# Nanobody variants against Schizosaccharomyces pombe protein C119.18

The starting design is a 126-residue nanobody (VHH) that cannot be placed reliably on its target, the uncharacterized protein C119.18 of Schizosaccharomyces pombe. All structures and binding effects described here are computed, not measured.

Target sequence: MSSSVSEECTPAKKKYDACFNDWYANKFLKGDLHNRDCDELFAEYKSCLLKALKTKKIDPLLEAARKED

Starting design: EVQLLESGGGEVQPGGSLRLSCAASGFTFSIALMSWYRQAPGKQREWVSTIDSGGIIVYAESVKGRFTISRDNAKNTLYLQMSSLRAEDTAVYYCAAFEVRRGPHGGHNLEVTQYWGQGTLVTVKP

The predicted pose of the binder on its target:
Amino acid sequence: MSSSVSEECTPAKKKYDACFNDWYANKFLKGDLHNRDCDELFAEYKSCLLKALKTKKIDPLLEAARKED
Amino acid sequence: EVQLLESGGGEVQPGGSLRLSCAASGFTFSIALMSWYRQAPGKQREWVSTIDSGGIIVYAESVKGRFTISRDNAKNTLYLQMSSLRAEDTAVYYCAAFEVRRGPHGGHNLEVTQYWGQGTLVTVKP
């Protein structure tokens, strides 16, 4: 299994993916087309990604400054 | 144009068997999720069985062990083999196709386009 865009968010992604796969097999295939089971886990994963994006924007700028030297 | 054309319905005795077919055209059959639904007179449409593009199969409890869903992607055809039929199985049976895409903003919401056939009548005599 490949890691997410950010390694600190991999645990949240794994929890969400497990919820989504369970919903897909047990509800979606049975005609329950809306996924409300996983809303909180998705929100947690999305929140983690937004924090990681802020950190990555700062860290790559600092790394680029070092390599220019 | 999408078309789903069911066939194979008819009258049978209790304990009998029928094989329903659904010929599909106008979409990429091999990547679609395919289902059978049924509607008895005066009742809401009821889900019967689904086979997804990867071959995952699920059945309603009321038909498990008696009905077998299958698909032939080379012929763009969905099948339902029905056996041990009961009076309660009397209904119009509908073929349904679902094109599934990830929605905007990642993969949480699935966007589904539904296509439905006209139905084929199955009557199990009392």
């Amino acid at each position: 299994m490949s890691s997410s865009v950010s390694e600190e968010c991999t645990p949240a992604k794994k929890k969400y993916d497990a919820c989504f796969n369970d919903w897909y097999a047990n509800k979606f295939l049975k005609g329950d087309l809306h996924n409300r089971d996983c809303d909180e886990l998705f929100a947690e994963y999305k929140s983690c990604l937004l924090k990681a994006l802020k950190t990555k924007k700062i860290d790559p700028l600092l790394e680029a400054a070092r390599k220019e030297d | 144009e999408v078309q789903l054309l069911e066939s194979g319905g008819g009258e049978v005795q209790p304990g009998g068997s029928l094989r329903l077919s659904c010929a599909a055209s106008g979409f990429t059959f091999s990547i679609a999720l395919m289902s059978w639904y049924r509607q008895a007179p005066g009742k809401q449409r009821e889900w019967v069985s689904t086979i997804d593009s990867g071959g995952i199969i699920v059945y309603a409890e009321s038909v498990k062990g008696r009905f077998t869903i299958s698909r032939d992607n080379a012929k763009n055809t969905l099948y339902l083999q029905m056996s041990s039929l009961r009076a309660e199985d009397t209904a119009v049976y509908y073929c349904a196709a679902f094109e599934v895409r990830r929605g905007p903003h990642g993969g949480h919401n699935l966007e589904v386009t539904q296509y439905w056939g006209q139905g084929t009548l199955v009557t199990v005599k009392p």

Residues are numbered sequentially along each chain, not by an antibody scheme. All mutations are in the binder, and each variant is built on and compared with the current lead, initially the starting design.

## Val58Met

In the Val58Met variant, predicted recognition of the target is as poor as in the starting design. A longer, more flexible hydrophobic side chain in CDR2 leaves the binding mode undefined.

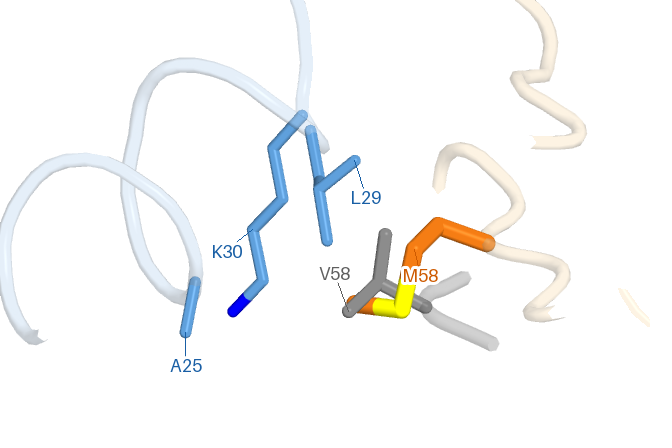
Val58Met with target Ala25, Leu29 and Lys30; in close-ups the old side chain is gray, the new one orange and target residues blue. Throughout, dashed lines are the polar contacts of just the one model drawn; a bond that most other predictions lack is treated as absent in the text.

## His108Glu/Gln114Val

For His108Glu/Gln114Val, the modelled interface binds no differently. CDR3 gains a negative charge and trades an amide for a small hydrophobic group, but its placement remains uncertain.

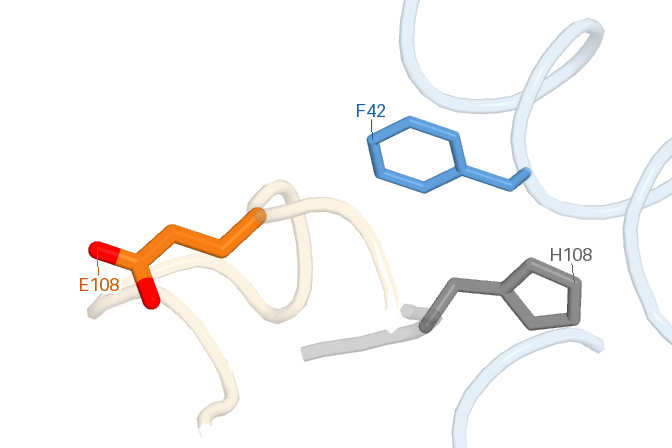
His108Glu with target Phe42, the old binder overlaid on the new pose.

## Ile56Arg/Val100Ala

No effect on affinity is expected from Ile56Arg/Val100Ala. With a positive charge added to CDR2 and a side chain shortened in CDR3, there is still no dependable interface to interpret.

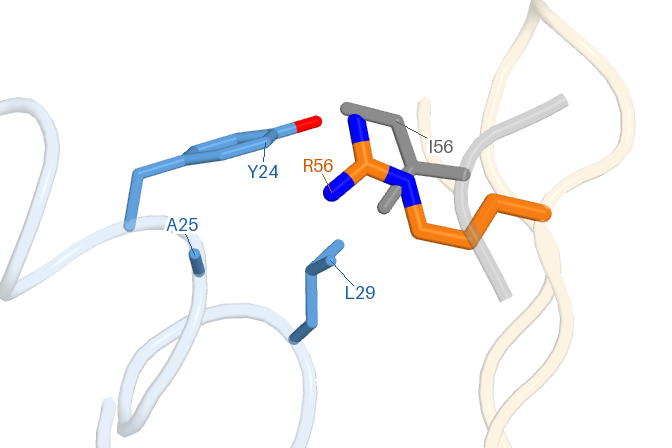
Ile56Arg with target Tyr24, Ala25 and Leu29.

## Gly107Trp/His108Arg

Gly107Trp/His108Arg is likely neutral for binding. Placing a bulky aromatic ring beside a long cationic side chain in CDR3 does not settle the binder on the target.

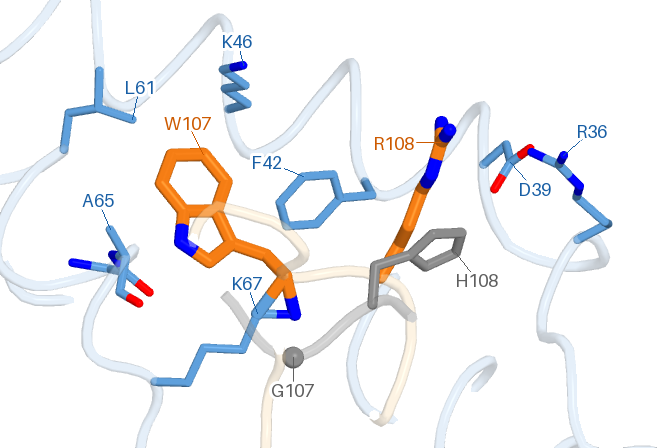
Gly107Trp/His108Arg with target residues including Arg36, Asp39, Phe42 and Lys46.

## Gly107Pro

Following Gly107Pro, predicted binding stays equally poor. Proline restricts a backbone that glycine leaves flexible, but here that alone yields no defined complex. The starting design remains the current lead.

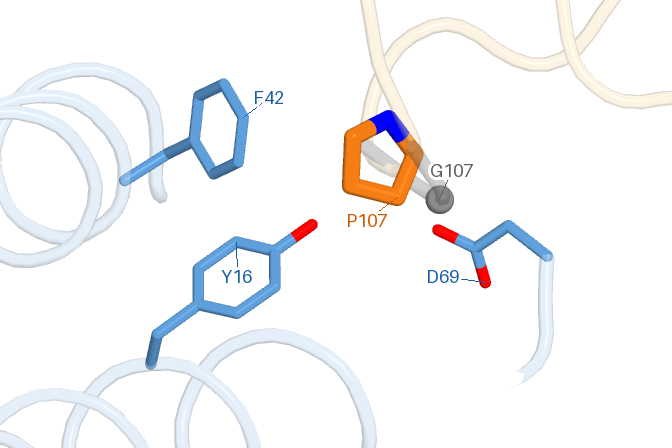
Gly107Pro with target Tyr16, Phe42 and Asp69.

## Phe98Ala/Gly103Asp

In the Phe98Ala/Gly103Asp variant, predicted recognition is improved, and it becomes the current lead. The binder now takes up a defined position, yet neither new CDR3 residue touches the target consistently, so direct contacts do not explain the gain. Removing a ring and replacing a glycine may reshape the loop, although the two contributions cannot be separated.

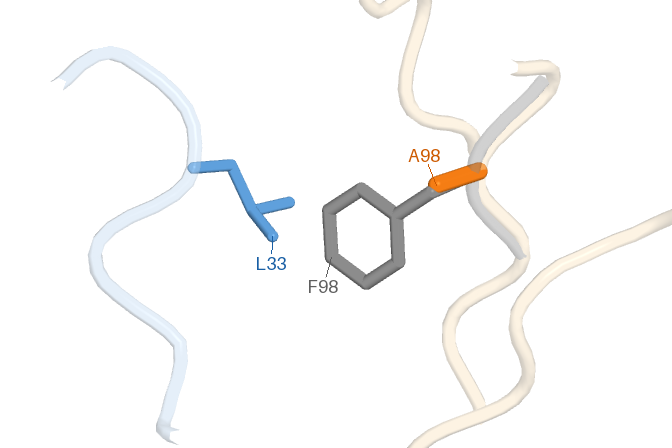
Phe98Ala with target Leu33, the old binder overlaid on the new pose.

## His105Tyr

For His105Tyr, the modelled interface binds slightly better, and the mutation is carried forward. The CDR3 histidine has no persistent partner, whereas tyrosine just reaches target Lys46. Elsewhere, binder Leu110 loses contact with target Tyr24. The longer reach of tyrosine may account for the small gain.

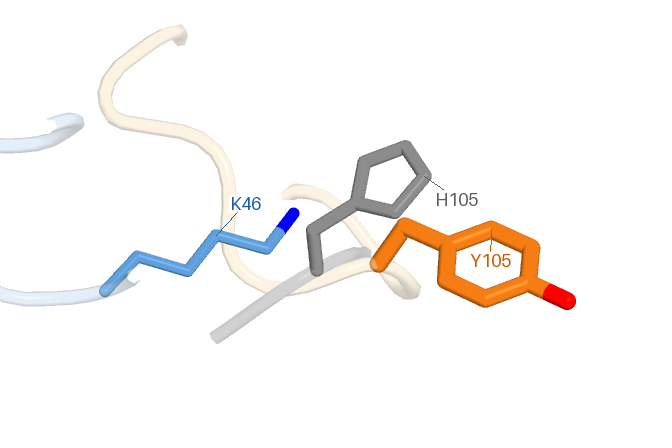
His105Tyr with target Lys46.

## Asp52Tyr

The predicted effect of Asp52Tyr on affinity is severely detrimental. In the current lead, CDR2 Asp52 hydrogen-bonds to target Tyr24; with tyrosine in its place, the binder can no longer be positioned reliably. The site probably needs a short hydrogen-bond acceptor, and aspartate is retained.

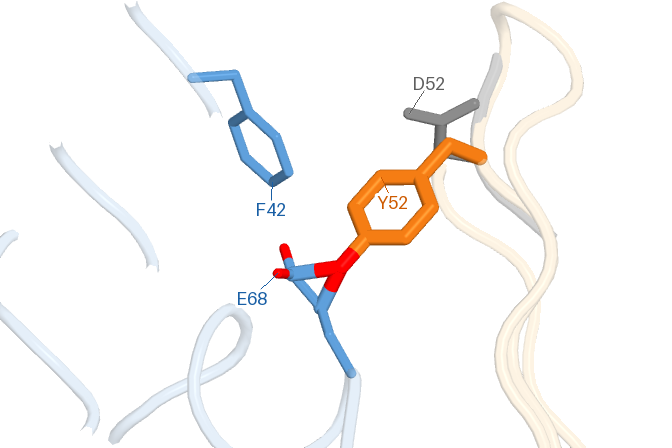
Asp52Tyr with target Phe42 and Glu68, the old binder overlaid on the new pose.

## Ile56Tyr

Ile56Tyr is likely about neutral for binding and is not kept. Either side chain at this CDR2 position rests against target Leu29, which suggests that isoleucine already offers enough nonpolar surface. Framework Trp47 gains contact with target Leu29 and Gly31, while binder Asp103 replaces binder His108 against target Phe42.

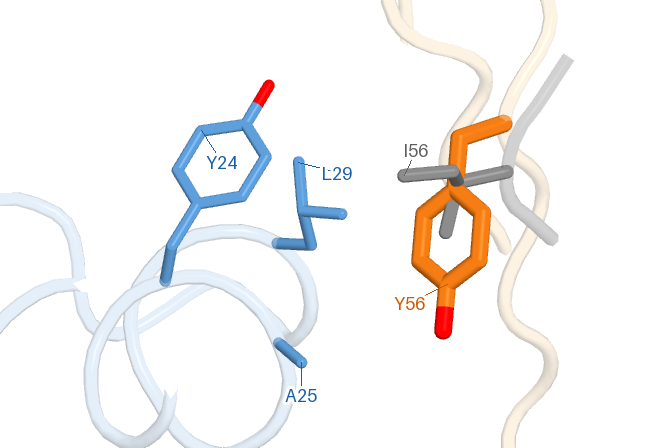
Ile56Tyr with target Tyr24, Ala25 and Leu29.

## Gly106Trp

Following Gly106Trp, the complex shows essentially unchanged computed binding, so glycine stays. This CDR3 glycine only grazes target Phe42. Tryptophan covers target Phe42, Lys46, Leu49 and Leu50, and its backbone hydrogen-bonds to target Lys67, while binder Tyr105 engages target Pro60. However, binder Arg102 comes close to target Lys67, and repulsion between these positive charges may offset the added contacts.

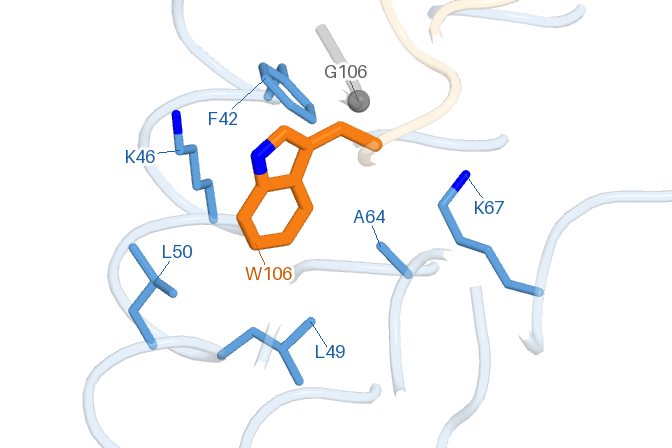
Gly106Trp with target residues including Phe42, Lys46, Leu49, Leu50 and Lys67, the old binder overlaid on the new pose.

## Asn109Ile

In the Asn109Ile variant, predicted recognition is greatly improved, making it the current lead. The CDR3 asparagine hydrogen-bonds to target Arg36. Isoleucine holds that partner through its backbone and lays its side chain against target Trp23 and Phe28. Covering these aromatic rings with a branched hydrocarbon, while keeping a polar link, plausibly explains the gain.

Neighbouring contacts also shift. Binder Leu110 leaves both rings and binder Val100 leaves target Phe28, while binder Trp47 meets target Gly31 and binder Asp103 meets target Phe42 and Lys46.

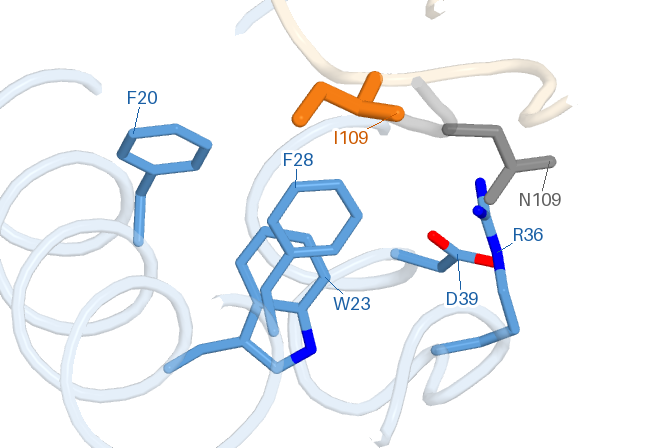
Asn109Ile with target Phe20, Trp23, Phe28, Arg36 and Asp39.

## Asp52Leu/His108Glu

For Asp52Leu/His108Glu, the modelled interface binds far worse, and the pair is discarded. In the current lead, binder Asp52 bonds to target Tyr24, and binder His108 hydrogen-bonds to target Tyr16 and Asp39 while nestling among target Tyr16, Cys38 and Phe42. The variant has no well-defined binding mode. A leucine side chain cannot accept a hydrogen bond, and glutamate may be repelled by target Asp39; either mutation or both could be responsible.

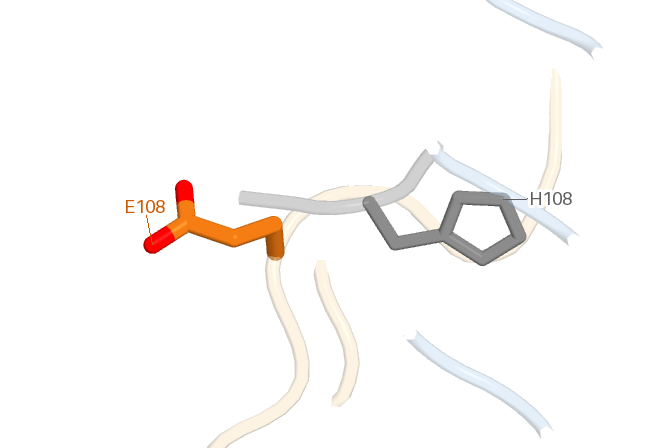
His108Glu, the old binder overlaid on the new pose, with no target residue near enough to draw.

## Thr50Val

The expected effect of Thr50Val on affinity is detrimental, so threonine stays. Both CDR2 side chains touch target Leu29, but only threonine hydrogen-bonds to its backbone. Because valine has nearly the same shape, the missing hydroxyl is the likeliest cause. Binder Trp47 and Ile56 also lose contact with target Gly31 and Leu29, respectively, and new contacts with target Lys30 and His34 apparently do not compensate.

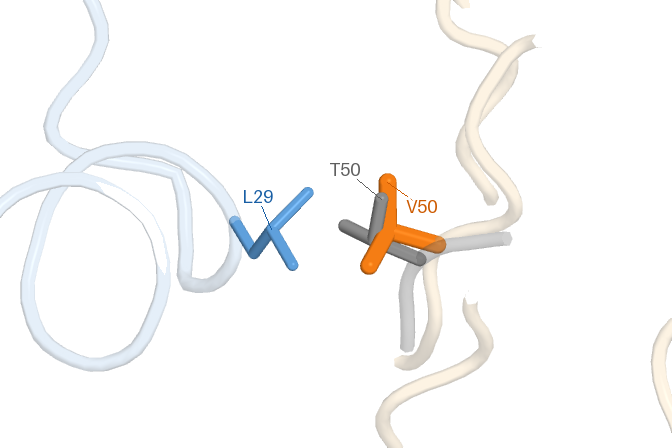
Thr50Val with target Leu29.

## Leu33Ile/Tyr105Phe

Leu33Ile/Tyr105Phe is likely close to neutral for binding and is not adopted. In CDR1, isoleucine keeps leucine's contact with target Phe28 but gives up target Leu29. Binder Tyr105 now lies against target Lys46 and Leu50, and phenylalanine adds target Leu49 and Leu62, while binder Pro104 reaches target Arg66 and Asp69. Both mutated positions seem to tolerate a conservative exchange.

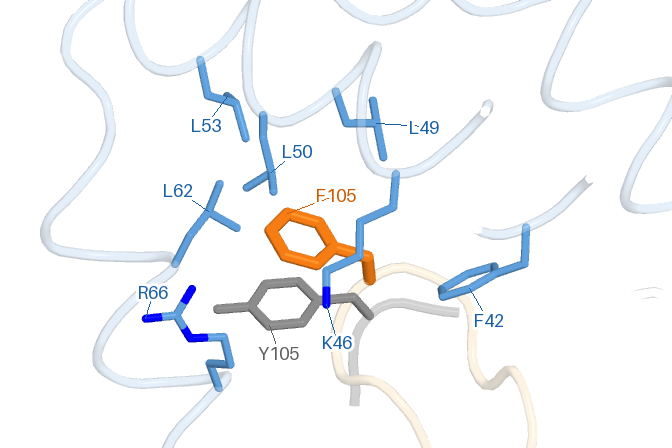
Tyr105Phe with target residues including Lys46, Leu49, Leu50 and Leu62.

## Tyr105Phe/Ile109Pro

Following Tyr105Phe/Ile109Pro, computed binding is about the same, and the current lead stands. Phenylalanine adds target Leu49 and Leu53 to the tyrosine's partners. Proline reproduces both isoleucine's contacts with target Trp23 and Phe28 and its backbone bond to target Arg36, suggesting that nonpolar character matters more than exact shape at position 109.

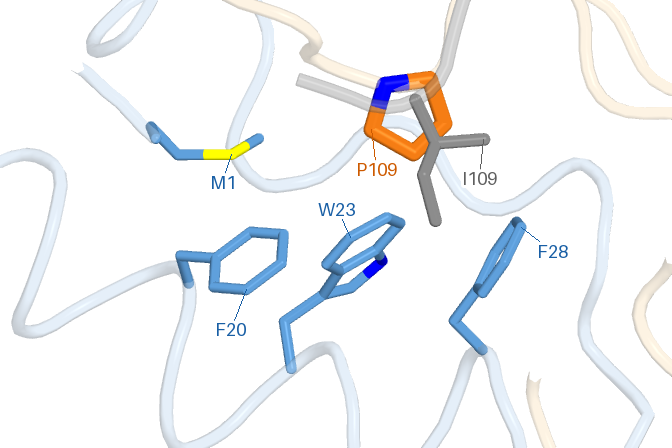
Ile109Pro with target Met1, Phe20, Trp23 and Phe28.

## Leu110Asp

In the Leu110Asp variant, predicted recognition roughly equals that of the current lead, which is retained. Leucine and aspartate alike only brush target Arg36, and the new carboxylate forms no salt bridge. This CDR3 position appears peripheral in this background. Contacts gained elsewhere, with target Met1, Phe20 and Phe28, bring no evident benefit.

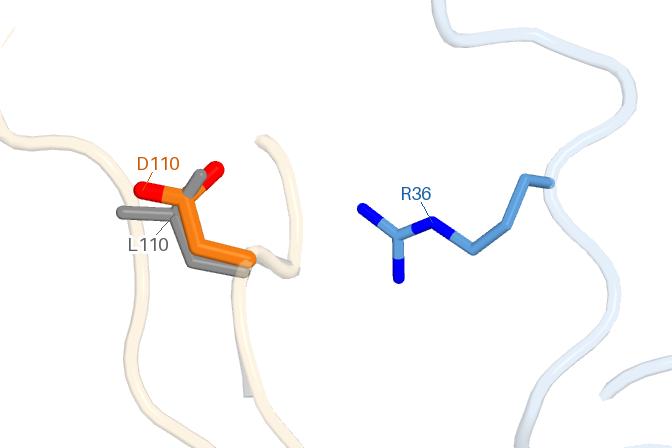
Leu110Asp with target Arg36.

## Tyr105Phe

For Tyr105Phe alone, the modelled interface binds much as before, and tyrosine stays. The ring keeps target Lys46 and Leu50 and adds target Leu49 and Leu53, while binder Val112 meets target His34. The hydroxyl thus seems dispensable, but wider contact with these leucines offers no clear advantage.

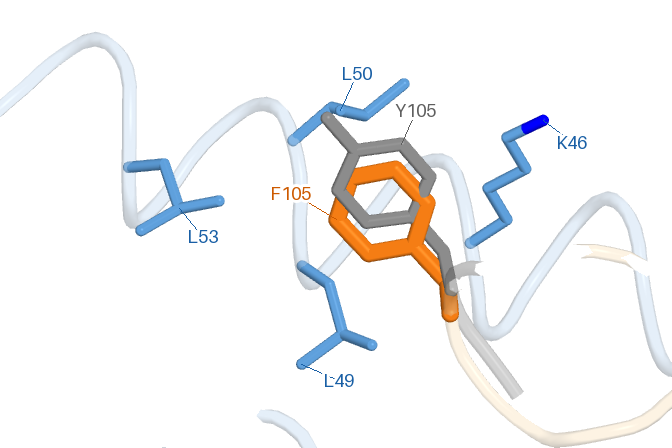
Tyr105Phe with target Lys46, Leu49, Leu50 and Leu53.

## Gly106Tyr/Leu110Tyr

Gly106Tyr/Leu110Tyr is likely detrimental to binding and is not kept. Where glycine skims target Phe42, binder Tyr106 lies across target Phe42, Lys46 and Leu49; position 110 still hardly reaches target Arg36. Although binder Val100 and Ile109 gain contacts, binder Asp103 loses target Phe42 and Lys46, and binder Tyr105 loses the same lysine. The ring at 106 may displace its neighbours, but a cost at 110 cannot be excluded.

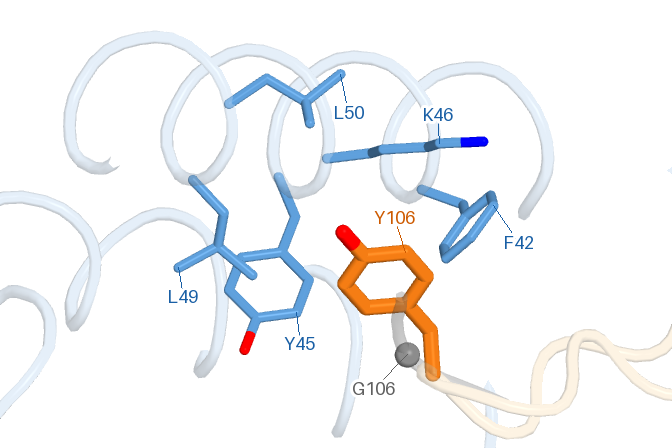
Gly106Tyr with target Phe42, Tyr45, Lys46, Leu49 and Leu50.

## Gly106Thr/Gly107Pro

Following Gly106Thr/Gly107Pro, the complex shows greatly improved predicted binding, and the variant becomes the current lead. The two glycines make almost no contact, whereas threonine sits against target Phe42 and Tyr45, and proline against target Tyr16 and Phe20. Binder His108 adds a backbone hydrogen bond to target Tyr16 and binder Leu110 reaches target Phe42, although binder Tyr105 releases target Leu50.

These compact residues probably fill space along the aromatic surface while stiffening CDR3. Neither can be credited individually: Gly107Pro alone makes no predicted difference to the starting design, so any benefit from it presumably depends on Thr106 or the earlier mutations.

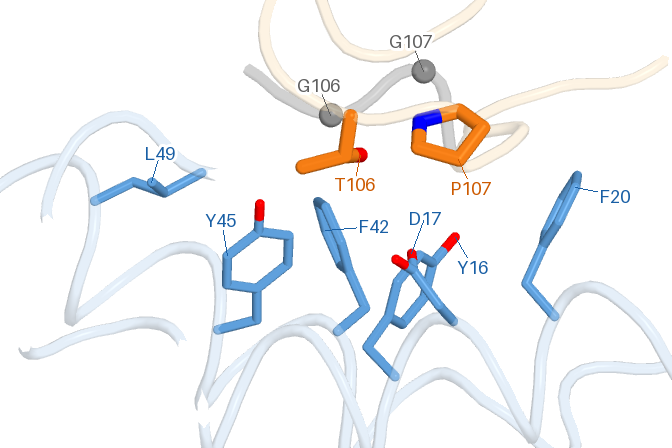
Gly106Thr/Gly107Pro with target residues including Tyr16, Phe20, Phe42 and Tyr45.

## Phe98Ala/Gly103Asp/His105Tyr/Gly106Thr/Gly107Pro/Asn109Ile

The best design overall carries these six CDR3 mutations. It has a confidently modelled interface and is predicted to bind far better than the starting design.

Final design: EVQLLESGGGEVQPGGSLRLSCAASGFTFSIALMSWYRQAPGKQREWVSTIDSGGIIVYAESVKGRFTISRDNAKNTLYLQMSSLRAEDTAVYYCAAAEVRRDPYTPHILEVTQYWGQGTLVTVKP

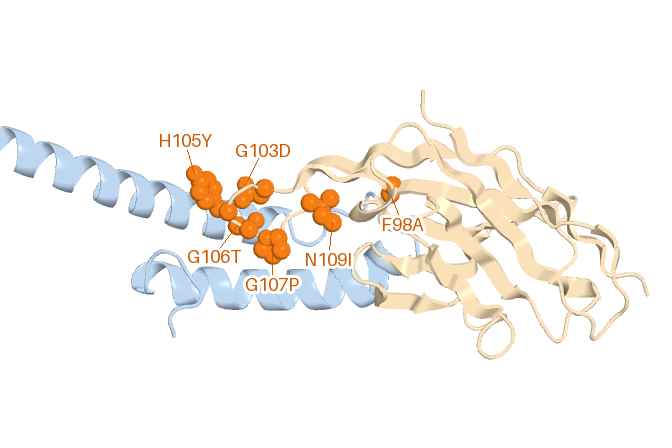
The whole final complex, with the target pale blue, the binder pale orange and side chains that differ from the start as orange spheres.

## What the predictions favor

The target presents a largely helical, aromatic-rich surface. The predictions favor covering it with compact CDR3 side chains: isoleucine or proline at 109 against target Trp23 and Phe28, and the Thr106/Pro107 pair against target Tyr16, Phe20, Phe42 and Tyr45. Binder Ala98 and Asp103 are favored together, with Asp103 forming a salt bridge to target Lys46 in the final complex. Either tyrosine or phenylalanine suits position 105 beside that lysine.

Binder Leu33, Trp47, Ile56 and Val58 form a hydrophobic cluster around target Leu29. Nearby, the predictions favor short polar residues, with binder Thr50 bonding to the backbone of target Leu29 and binder Asp52 to target Tyr24. Binder His108 hydrogen-bonds to target Tyr16, Arg36 and Asp39 and appears worth keeping, although no variant tests it alone.

The predictions argue against removing the hydrogen-bonding groups at 50 and 52, and give no support to large aromatic residues at 106, which add contacts without improving computed binding. They favor closely fitting, mostly nonpolar side chains on the target's aromatic rings, with the polar anchors left intact.